Scientist: The target is a Burkholderiales (S)-ureidoglycine aminohydrolase cupin domain-containing protein: MYCGVWRCEPGHWRIAFGPHEHELFTVLTGRCRVHAASGGWQEAGPGEALYLPPGFEGSFEVLEALTKTYAIVDRG

The starting antibody Fv, numbered sequentially along each chain, is: VH: QVQLVQSGAEVKKPGASVKVSCKASGYTISKYNLTWVRQAPGQGLEWMGWINTYNGDTNYAQRLQGRVTMTTDTSTSTAYMELRSLRSDDTAVYYCARFPSQVILLSPNLKYPWGQGTLVTVSS VL: DIQMTQSPSSLSASVGDRVTITCRASQSIISFLNWYQQKPGKAPKLLISAANRLQSGVPSRFSGSGSGTDFTLTISSLQPDDFATYYCQQNRRNPYTFGQGTKLEIK

The predicted pose of the binder on its target:
């Protein structure tokens, strides 16, 4: 398990999770959107948490400079 | 209170078009995709497509491609589904709904409402 | 397109019974599967998302399990309010197809 605090300036990049990879994160400051390759998305701001399940394919968009706490599990 | 409220029932002749409205309240319509589903009498649920309500992108069921148009008017918080060249087998209840995404917002207040449904009858 | 096949198509059961409904995908959908309940004349209601995530306000006697191609909805002790038609739906790949439904009736 990997966990910590992560900071990022606005940007947008692809992400792809392996079949055993999970991420849970909570936004402390800033705002983001996570887009599924299949066309859905979910926005999160301060105090909100997102779970990205195994096999997720899509993109991560930072709308306002983001600080998040995260936990990543990969049981591959 | 998060709600989707649809326009009333319609009776159409074959070859006509129908446009069903879906008004969102209690949330910002441009924050979530909106999905349309239909159900013929006595039959199961048929996914019709979704619209990305912030950028207008759509994905339609292939059998409806060319006959369906989904749109959003964010100024009135209303989505629309138009089905053209109607046939008798388009008789169904049409639903709009917020579906869960692959990315999961962890919130005790997260809701996935469905509209009440709009019966469209196509009779010749 | 990913085809979703439910089993059984219908069943009769008594209050208090344990009920199991299955859903099979024609290719792996990992855990991108939703379960809906629909009563006559009403819109469907989401019960479970992501194969096993129980929605707020849904009784704990409902549970979901499975991954890959084989999924199960279980009602541990059937109540009168549970007689309905149940649908699975995958949201792994467009089009987001539904199973054909399982009608659960009072014995």
């Amino acid at each position: 398990m990997y966990c910590g605090v992560w900071r990022c300036e606005p940007g947008h990049w692809r992400i792809a999770f392996g079949p055993h990879e999970h991420e849970l994160f909570t936004v402390l400051t800033g705002r983001c959107r996570v887009h599924a390759a299949s066309g859905g998305w979910q926005e999160a701001g301060p105090g909100e948490a997102l779970y990205l399940p195994p096999g997720f394919e899509g993109s991560f968009e930072v709308l306002e400079a983001l600080t998040k706490t995260y936990a990543i599990v990969d049981r591959g | 209170q998060v709600q989707l409220v649809q326009s009333g029932a319609e009776v159409k002749k074959p070859g006509a078009s129908v446009k069903v409205s879906c008004k969102a309240s209690g949330y910002t319509i441009s924050k979530y995709n909106l999905t349309w589903v239909r159900q013929a009498p006595g039959q199961g649920l048929e996914w019709m497509g979704w619209i990305n309500t912030y950028n207008g992108d759509t994905n339609y069921a292939q059998r409806l491609q060319g006959r369906v148009t989904m749109t959003t008017d964010t100024s009135t918080s209303t989505a629309y589904m138009e089905l053209r060249s109607l046939r008798s087998d388009d008789t169904a209840v049409y639903y709009c709904a917020r579906f869960p995404s692959q990315v999961i917002l962890l919130s005790p207040n997260l809701k996935y409402p469905w509209g009440q449904g709009t019966l469209v009858t196509v009779s010749s | 397109d990913i085809q979703m096949t439910q089993s059984p198509s219908s069943l009769s059961a008594s209050v208090g019974d344990r009920v199991t409904i299955t859903c099979r995908a024609s290719q792996s959908i990992i855990s991108f599967l939703n379960w809906y309940q629909q009563k006559p004349g009403k819109a469907p209601k989401l019960l479970i998302s992501a194969a096993n995530r129980l929605q707020s306000g849904v009784p704990s006697r409902f549970s979901g399990s499975g991954s890959g191609t084989d999924f199960t909805l279980t009602i541990s002790s059937l109540q009168p309010d549970d007689f309905a038609t149940y649908y699975c739906q995958q949201n792994r790949r467009n089009p987001y197809t539904f199973g054909q439904g399982t009608k659960l009736e009072i014995k």

Colleague: All structures and outcomes here are computed predictions, not measurements.

Scientist: What does light-chain R93H do in CDR-L3?

Colleague: Predicted binding is unchanged. Arg93 forms a salt bridge with target Glu57, while histidine finds no lasting contact, so that bridge seems dispensable. The starting design remains the parent, which only an improved variant replaces.

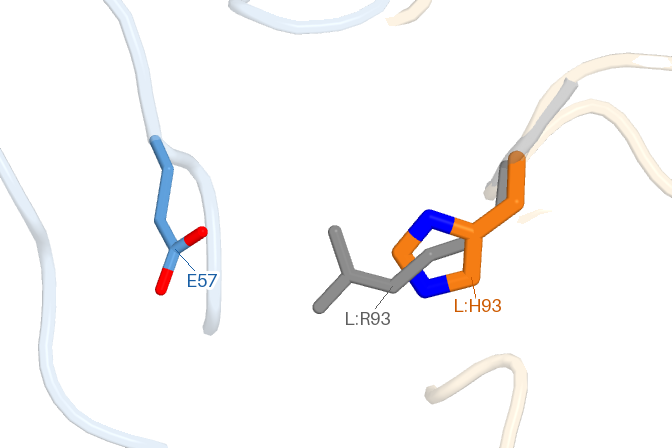
Light-chain R93H, with the old side chain gray, the new one orange and target Glu57 blue. Here and below, any dashes link polar atoms that lie close in one sampled model; a bond that most other predictions lack is treated as absent in the text.

Scientist: And light-chain Y96L, in the same loop?

Colleague: The predicted effect is positive, and this variant becomes the parent. Tyr96 packs against and hydrogen-bonds to target Ser38, which leucine only grazes. Heavy-chain Trp50 now packs against that serine and bonds to its backbone, so the smaller side chain may let this target loop settle against the heavy chain.

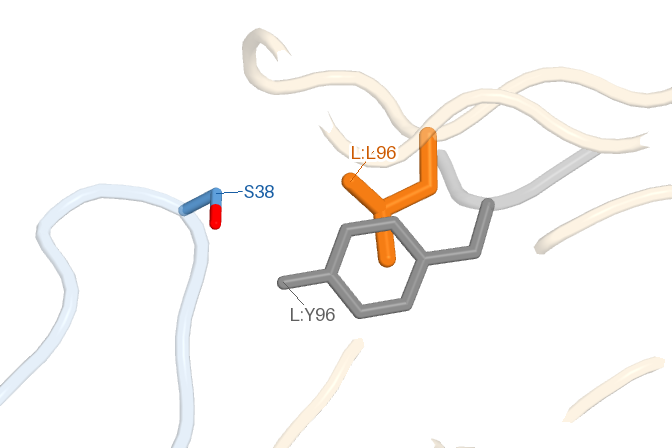
Light-chain Y96L with target Ser38.

Scientist: What about heavy-chain N33V, in CDR-H1?

Colleague: It is computed to be unfavorable. Both side chains rest against target Gly40 and Trp41, so the local contacts don't explain it, though heavy-chain Gln102 loses a hydrogen bond to the target's Glu57 backbone.

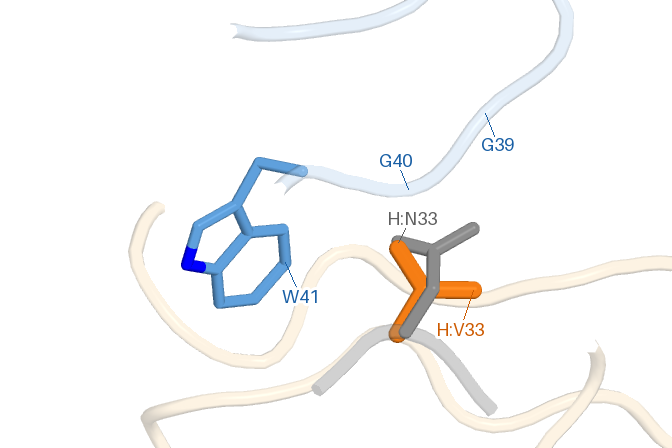
Heavy-chain N33V with target Gly39, Gly40 and Trp41.

Scientist: How does heavy-chain W50N fare in CDR-H2?

Colleague: Predicted binding is greatly reduced. Trp50 covers target Ser38 and Gly39 and hydrogen-bonds to the Ser38 backbone, whereas asparagine makes no stable contact. Such small target residues leave their backbone exposed, which probably suits a broad, flat ring.

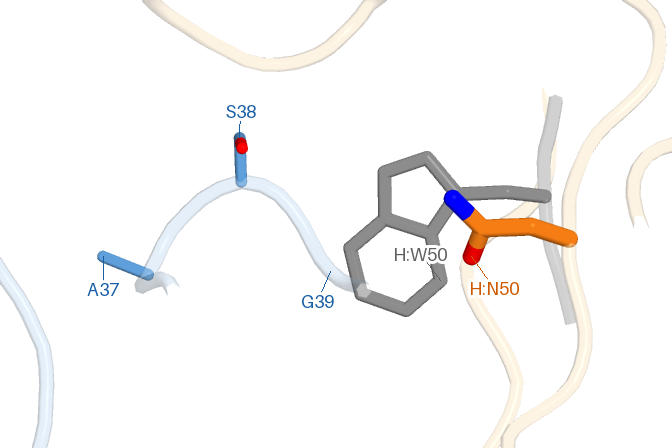
Heavy-chain W50N with target Ala37, Ser38 and Gly39.

Scientist: And heavy-chain Y54K, also in CDR-H2?

Colleague: It is predicted to be harmless, but isn't kept. Like tyrosine, lysine lies against target Arg33 and Trp41. Its long carbon chain may preserve enough packing to tolerate the arginine's nearby positive charge.

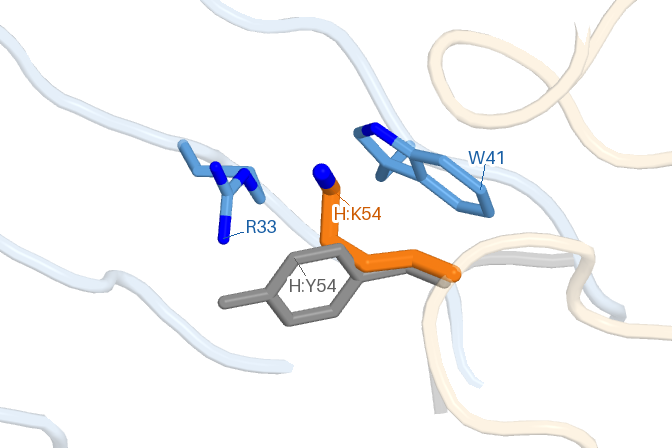
Heavy-chain Y54K with target Arg33 and Trp41.

Scientist: What happens with heavy-chain I104P, in CDR-H3?

Colleague: The predicted effect is negative. Ile104 packs against target Tyr51, and their backbones hydrogen-bond. Proline loses both interactions and only brushes target Gln42 and Leu50. With a constrained backbone and no amide hydrogen, it is probably ill suited to pairing with this strand.

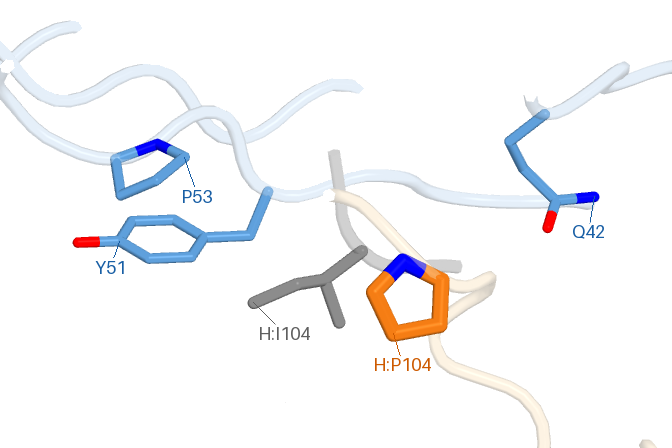
Heavy-chain I104P with target Gln42, Tyr51 and Pro53.

Scientist: What does light-chain F32S do in CDR-L1?

Colleague: Predicted binding is about the same, so the parent stays. Phe32 lies against target Pro53, Pro54 and Gly55, while serine has no regular partner. Light-chain Arg92 also loses its salt bridge to target Glu57. The contacts don't explain why these losses are tolerated.

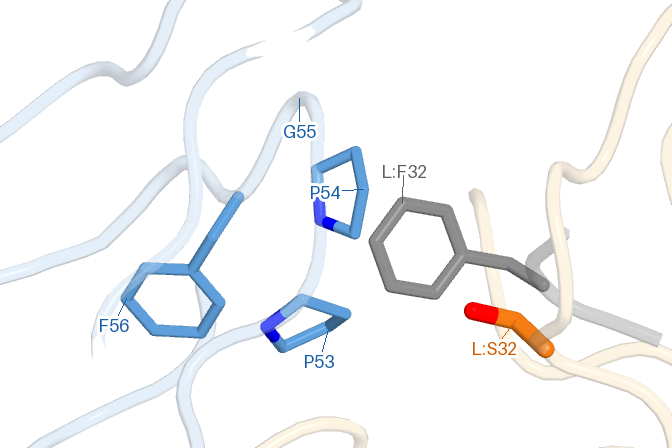
Light-chain F32S with target Pro53, Pro54, Gly55 and Phe56.

Scientist: Back in CDR-H1, what about heavy-chain N33E?

Colleague: This mutation is predicted to be harmful. Glutamate keeps asparagine's packing on target Gly40 and Trp41, adding contact with Gly39 and a hydrogen bond to the Gly40 backbone. Those gains don't account for the result. Given valine's outcome, the site may prefer a small, neutral, polar side chain.

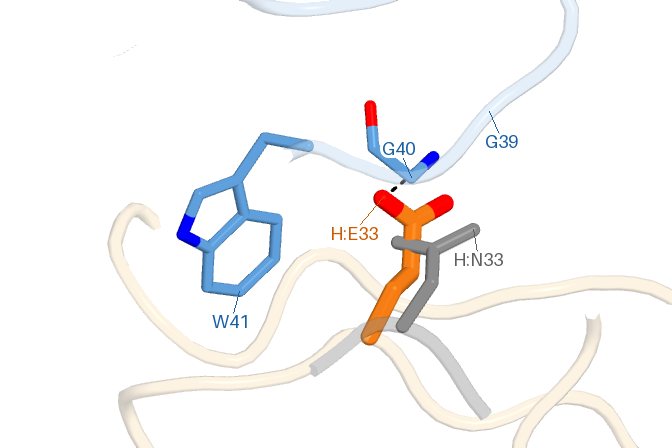
Heavy-chain N33E with target Gly39, Gly40 and Trp41.

Scientist: And light-chain N94F, in CDR-L3?

Colleague: Predicted binding is reduced. Asn94 touches target Ser38 and hydrogen-bonds to the Ala37 backbone. Phenylalanine packs against Ser38 and Gly39 without that bond, and heavy-chain Trp50 loses its own bond to target Ser38. The ring may crowd this region.

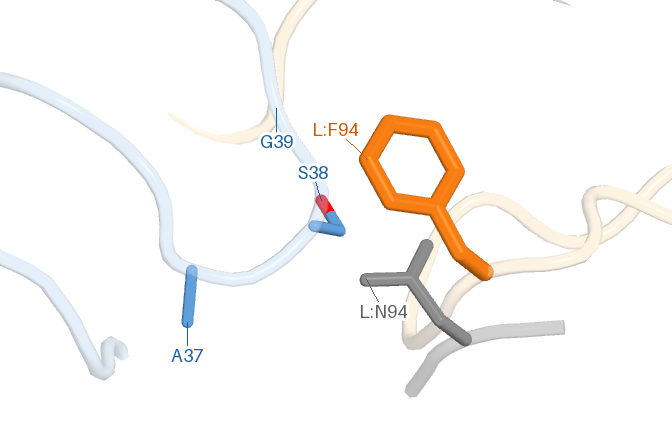
Light-chain N94F with target Ala37, Ser38 and Gly39.

Scientist: How does light-chain F32Y fare in CDR-L1?

Colleague: It is computed to be neutral, and Phe32 stays. Tyrosine trades packing on target Pro54 and Gly55 for hydrogen bonds to the backbone of Pro53, Pro54 and Phe56, while some CDR-H3 contacts disappear. Since serine is also tolerated, this position seems permissive.

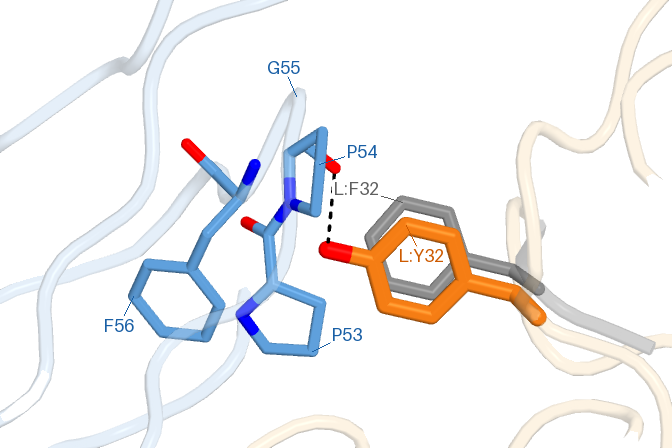
Light-chain F32Y with target Pro53, Pro54, Gly55 and Phe56.

Scientist: What about heavy-chain Q102Y, in CDR-H3?

Colleague: The predicted effect is strongly negative. Tyrosine retains glutamine's packing against target Ala36 and Phe56 and its bond to the Glu57 backbone, but loses the hydrogen bond to Ser38. Heavy-chain Ser101 and Val103 also lose some packing. Both the missing bond and the added bulk may contribute.

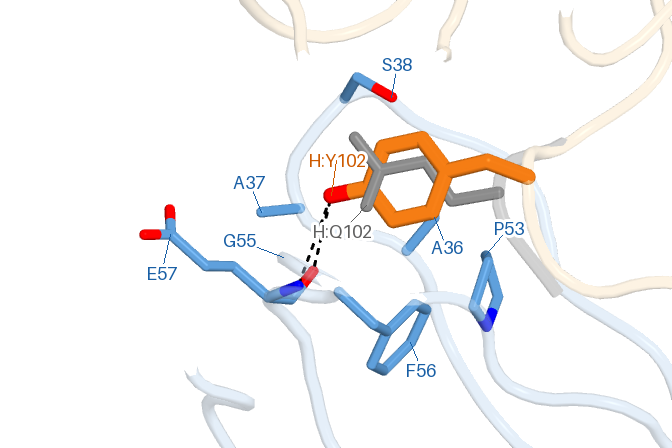
Heavy-chain Q102Y with target residues including Ala36, Ser38, Phe56 and Glu57.

Scientist: And light-chain I30F, in CDR-L1?

Colleague: Predicted binding is improved, making this variant the parent. Isoleucine touches only target Pro54, whereas phenylalanine also reaches Pro19 and Gly55, and light-chain Phe32 gains contact with target Phe56. Aromatic rings sit well against proline and glycine, which plausibly explains the gain.

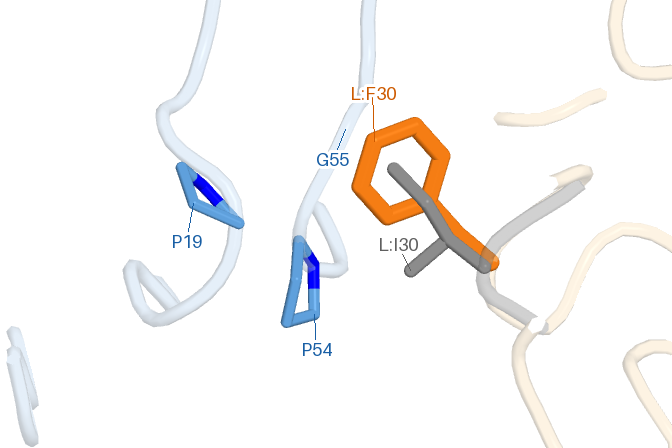
Light-chain I30F with target Pro19, Pro54 and Gly55.

Scientist: What does heavy-chain P108R do in CDR-H3?

Colleague: It is computed to be favorable and joins the parent. Proline simply rests against target Glu48, while arginine forms a salt bridge with it, and heavy-chain Ser107 now packs there too. Matching the glutamate's charge is the likely benefit.

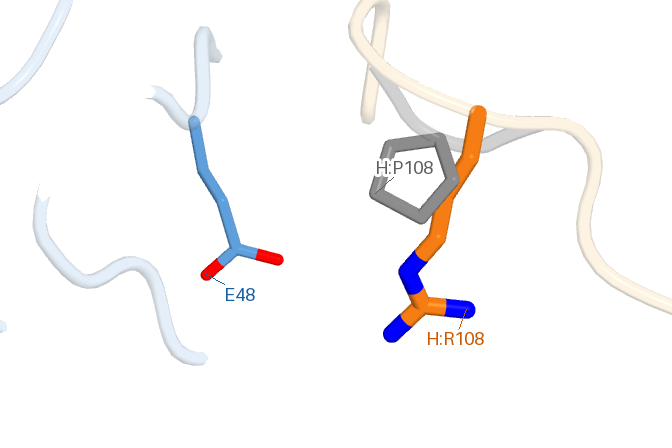
Heavy-chain P108R with target Glu48.

Scientist: How about light-chain N94V, in CDR-L3?

Colleague: The mutation is predicted to be harmless, though it isn't carried forward. Valine keeps the contact with target Ser38 but lacks asparagine's bond to the Ala37 backbone. That suggests phenylalanine's problem here is size more than the loss of that bond.

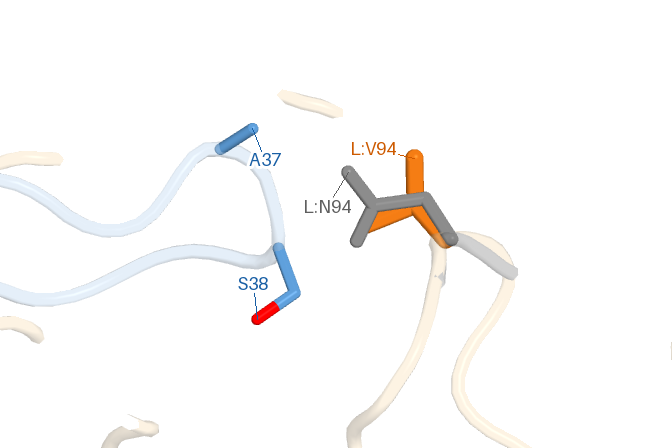
Light-chain N94V with target Ala37 and Ser38.

Scientist: And heavy-chain L110F, in CDR-H3?

Colleague: The predicted effect is negative. Leucine and phenylalanine both only skim target Gln42, so the contacts offer no explanation.

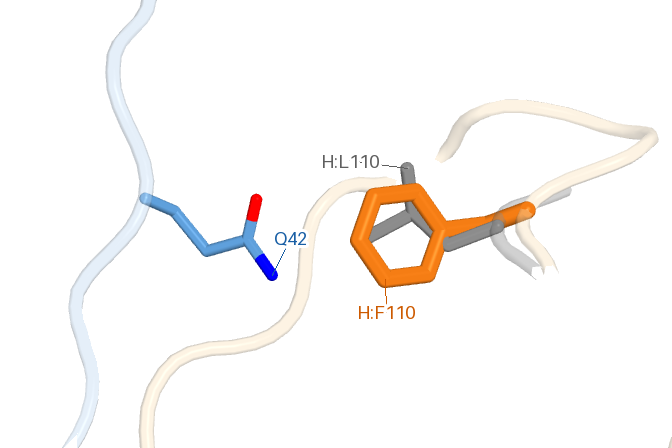
Heavy-chain L110F with target Gln42.

Scientist: What happens with light-chain S31Y, in CDR-L1?

Colleague: Predicted binding is unchanged, and the parent stays. Serine hardly reaches target Pro53, and tyrosine makes no consistent contact, suggesting a peripheral position.

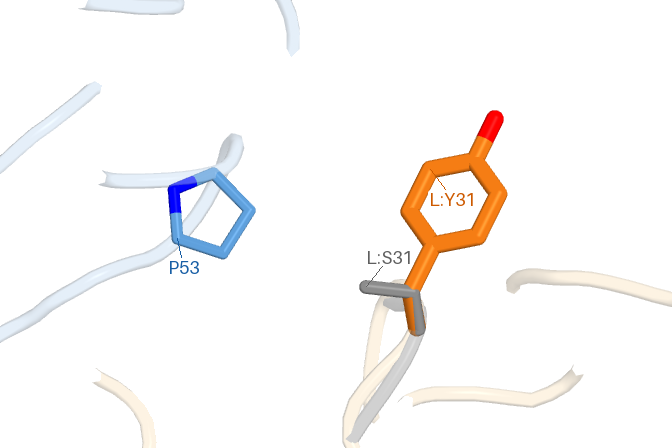
Light-chain S31Y with target Pro53.

Scientist: Which design is best overall?

Colleague: The one combining light-chain Y96L and I30F with heavy-chain P108R, whose predicted binding is greatly improved over the start: VH: QVQLVQSGAEVKKPGASVKVSCKASGYTISKYNLTWVRQAPGQGLEWMGWINTYNGDTNYAQRLQGRVTMTTDTSTSTAYMELRSLRSDDTAVYYCARFPSQVILLSRNLKYPWGQGTLVTVSS VL: DIQMTQSPSSLSASVGDRVTITCRASQSIFSFLNWYQQKPGKAPKLLISAANRLQSGVPSRFSGSGSGTDFTLTISSLQPDDFATYYCQQNRRNPLTFGQGTKLEIK

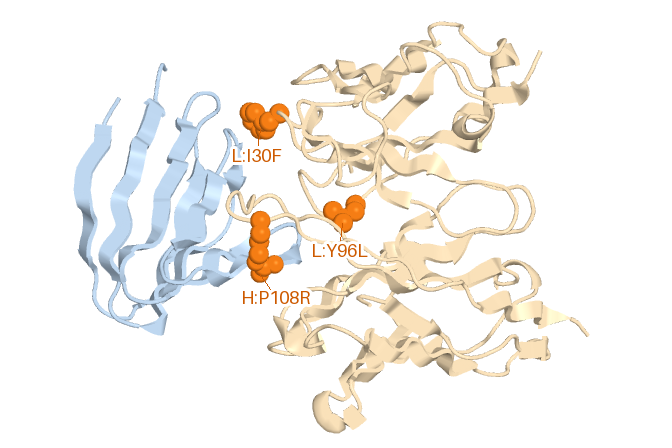
The final complex, with the target pale blue, the binder pale orange and the mutated side chains as orange spheres.

Scientist: So what does this target want from a binder?

Colleague: The predictions favor a hydrophobic heavy-chain stretch from Val103 to Leu106, with backbone bonds to target Ala49 and Tyr51. Around target Ser38, they favor a broad aromatic at heavy-chain Trp50 and a slim, polar side chain at heavy-chain Gln102, whose replacements cost the most, plus leucine over tyrosine at light-chain 96. They also reward an aromatic at light-chain 30 against target Pro19 and Pro54, and a positive charge at heavy-chain 108 facing target Glu48.

They disfavor proline at heavy-chain 104, valine or glutamate in place of heavy-chain Asn33, and phenylalanine at light-chain 94 or heavy-chain 110. Light-chain 31, 32 and 93 and heavy-chain 54 tolerate the mutations tried, and extra contacts alone don't guarantee better predicted binding.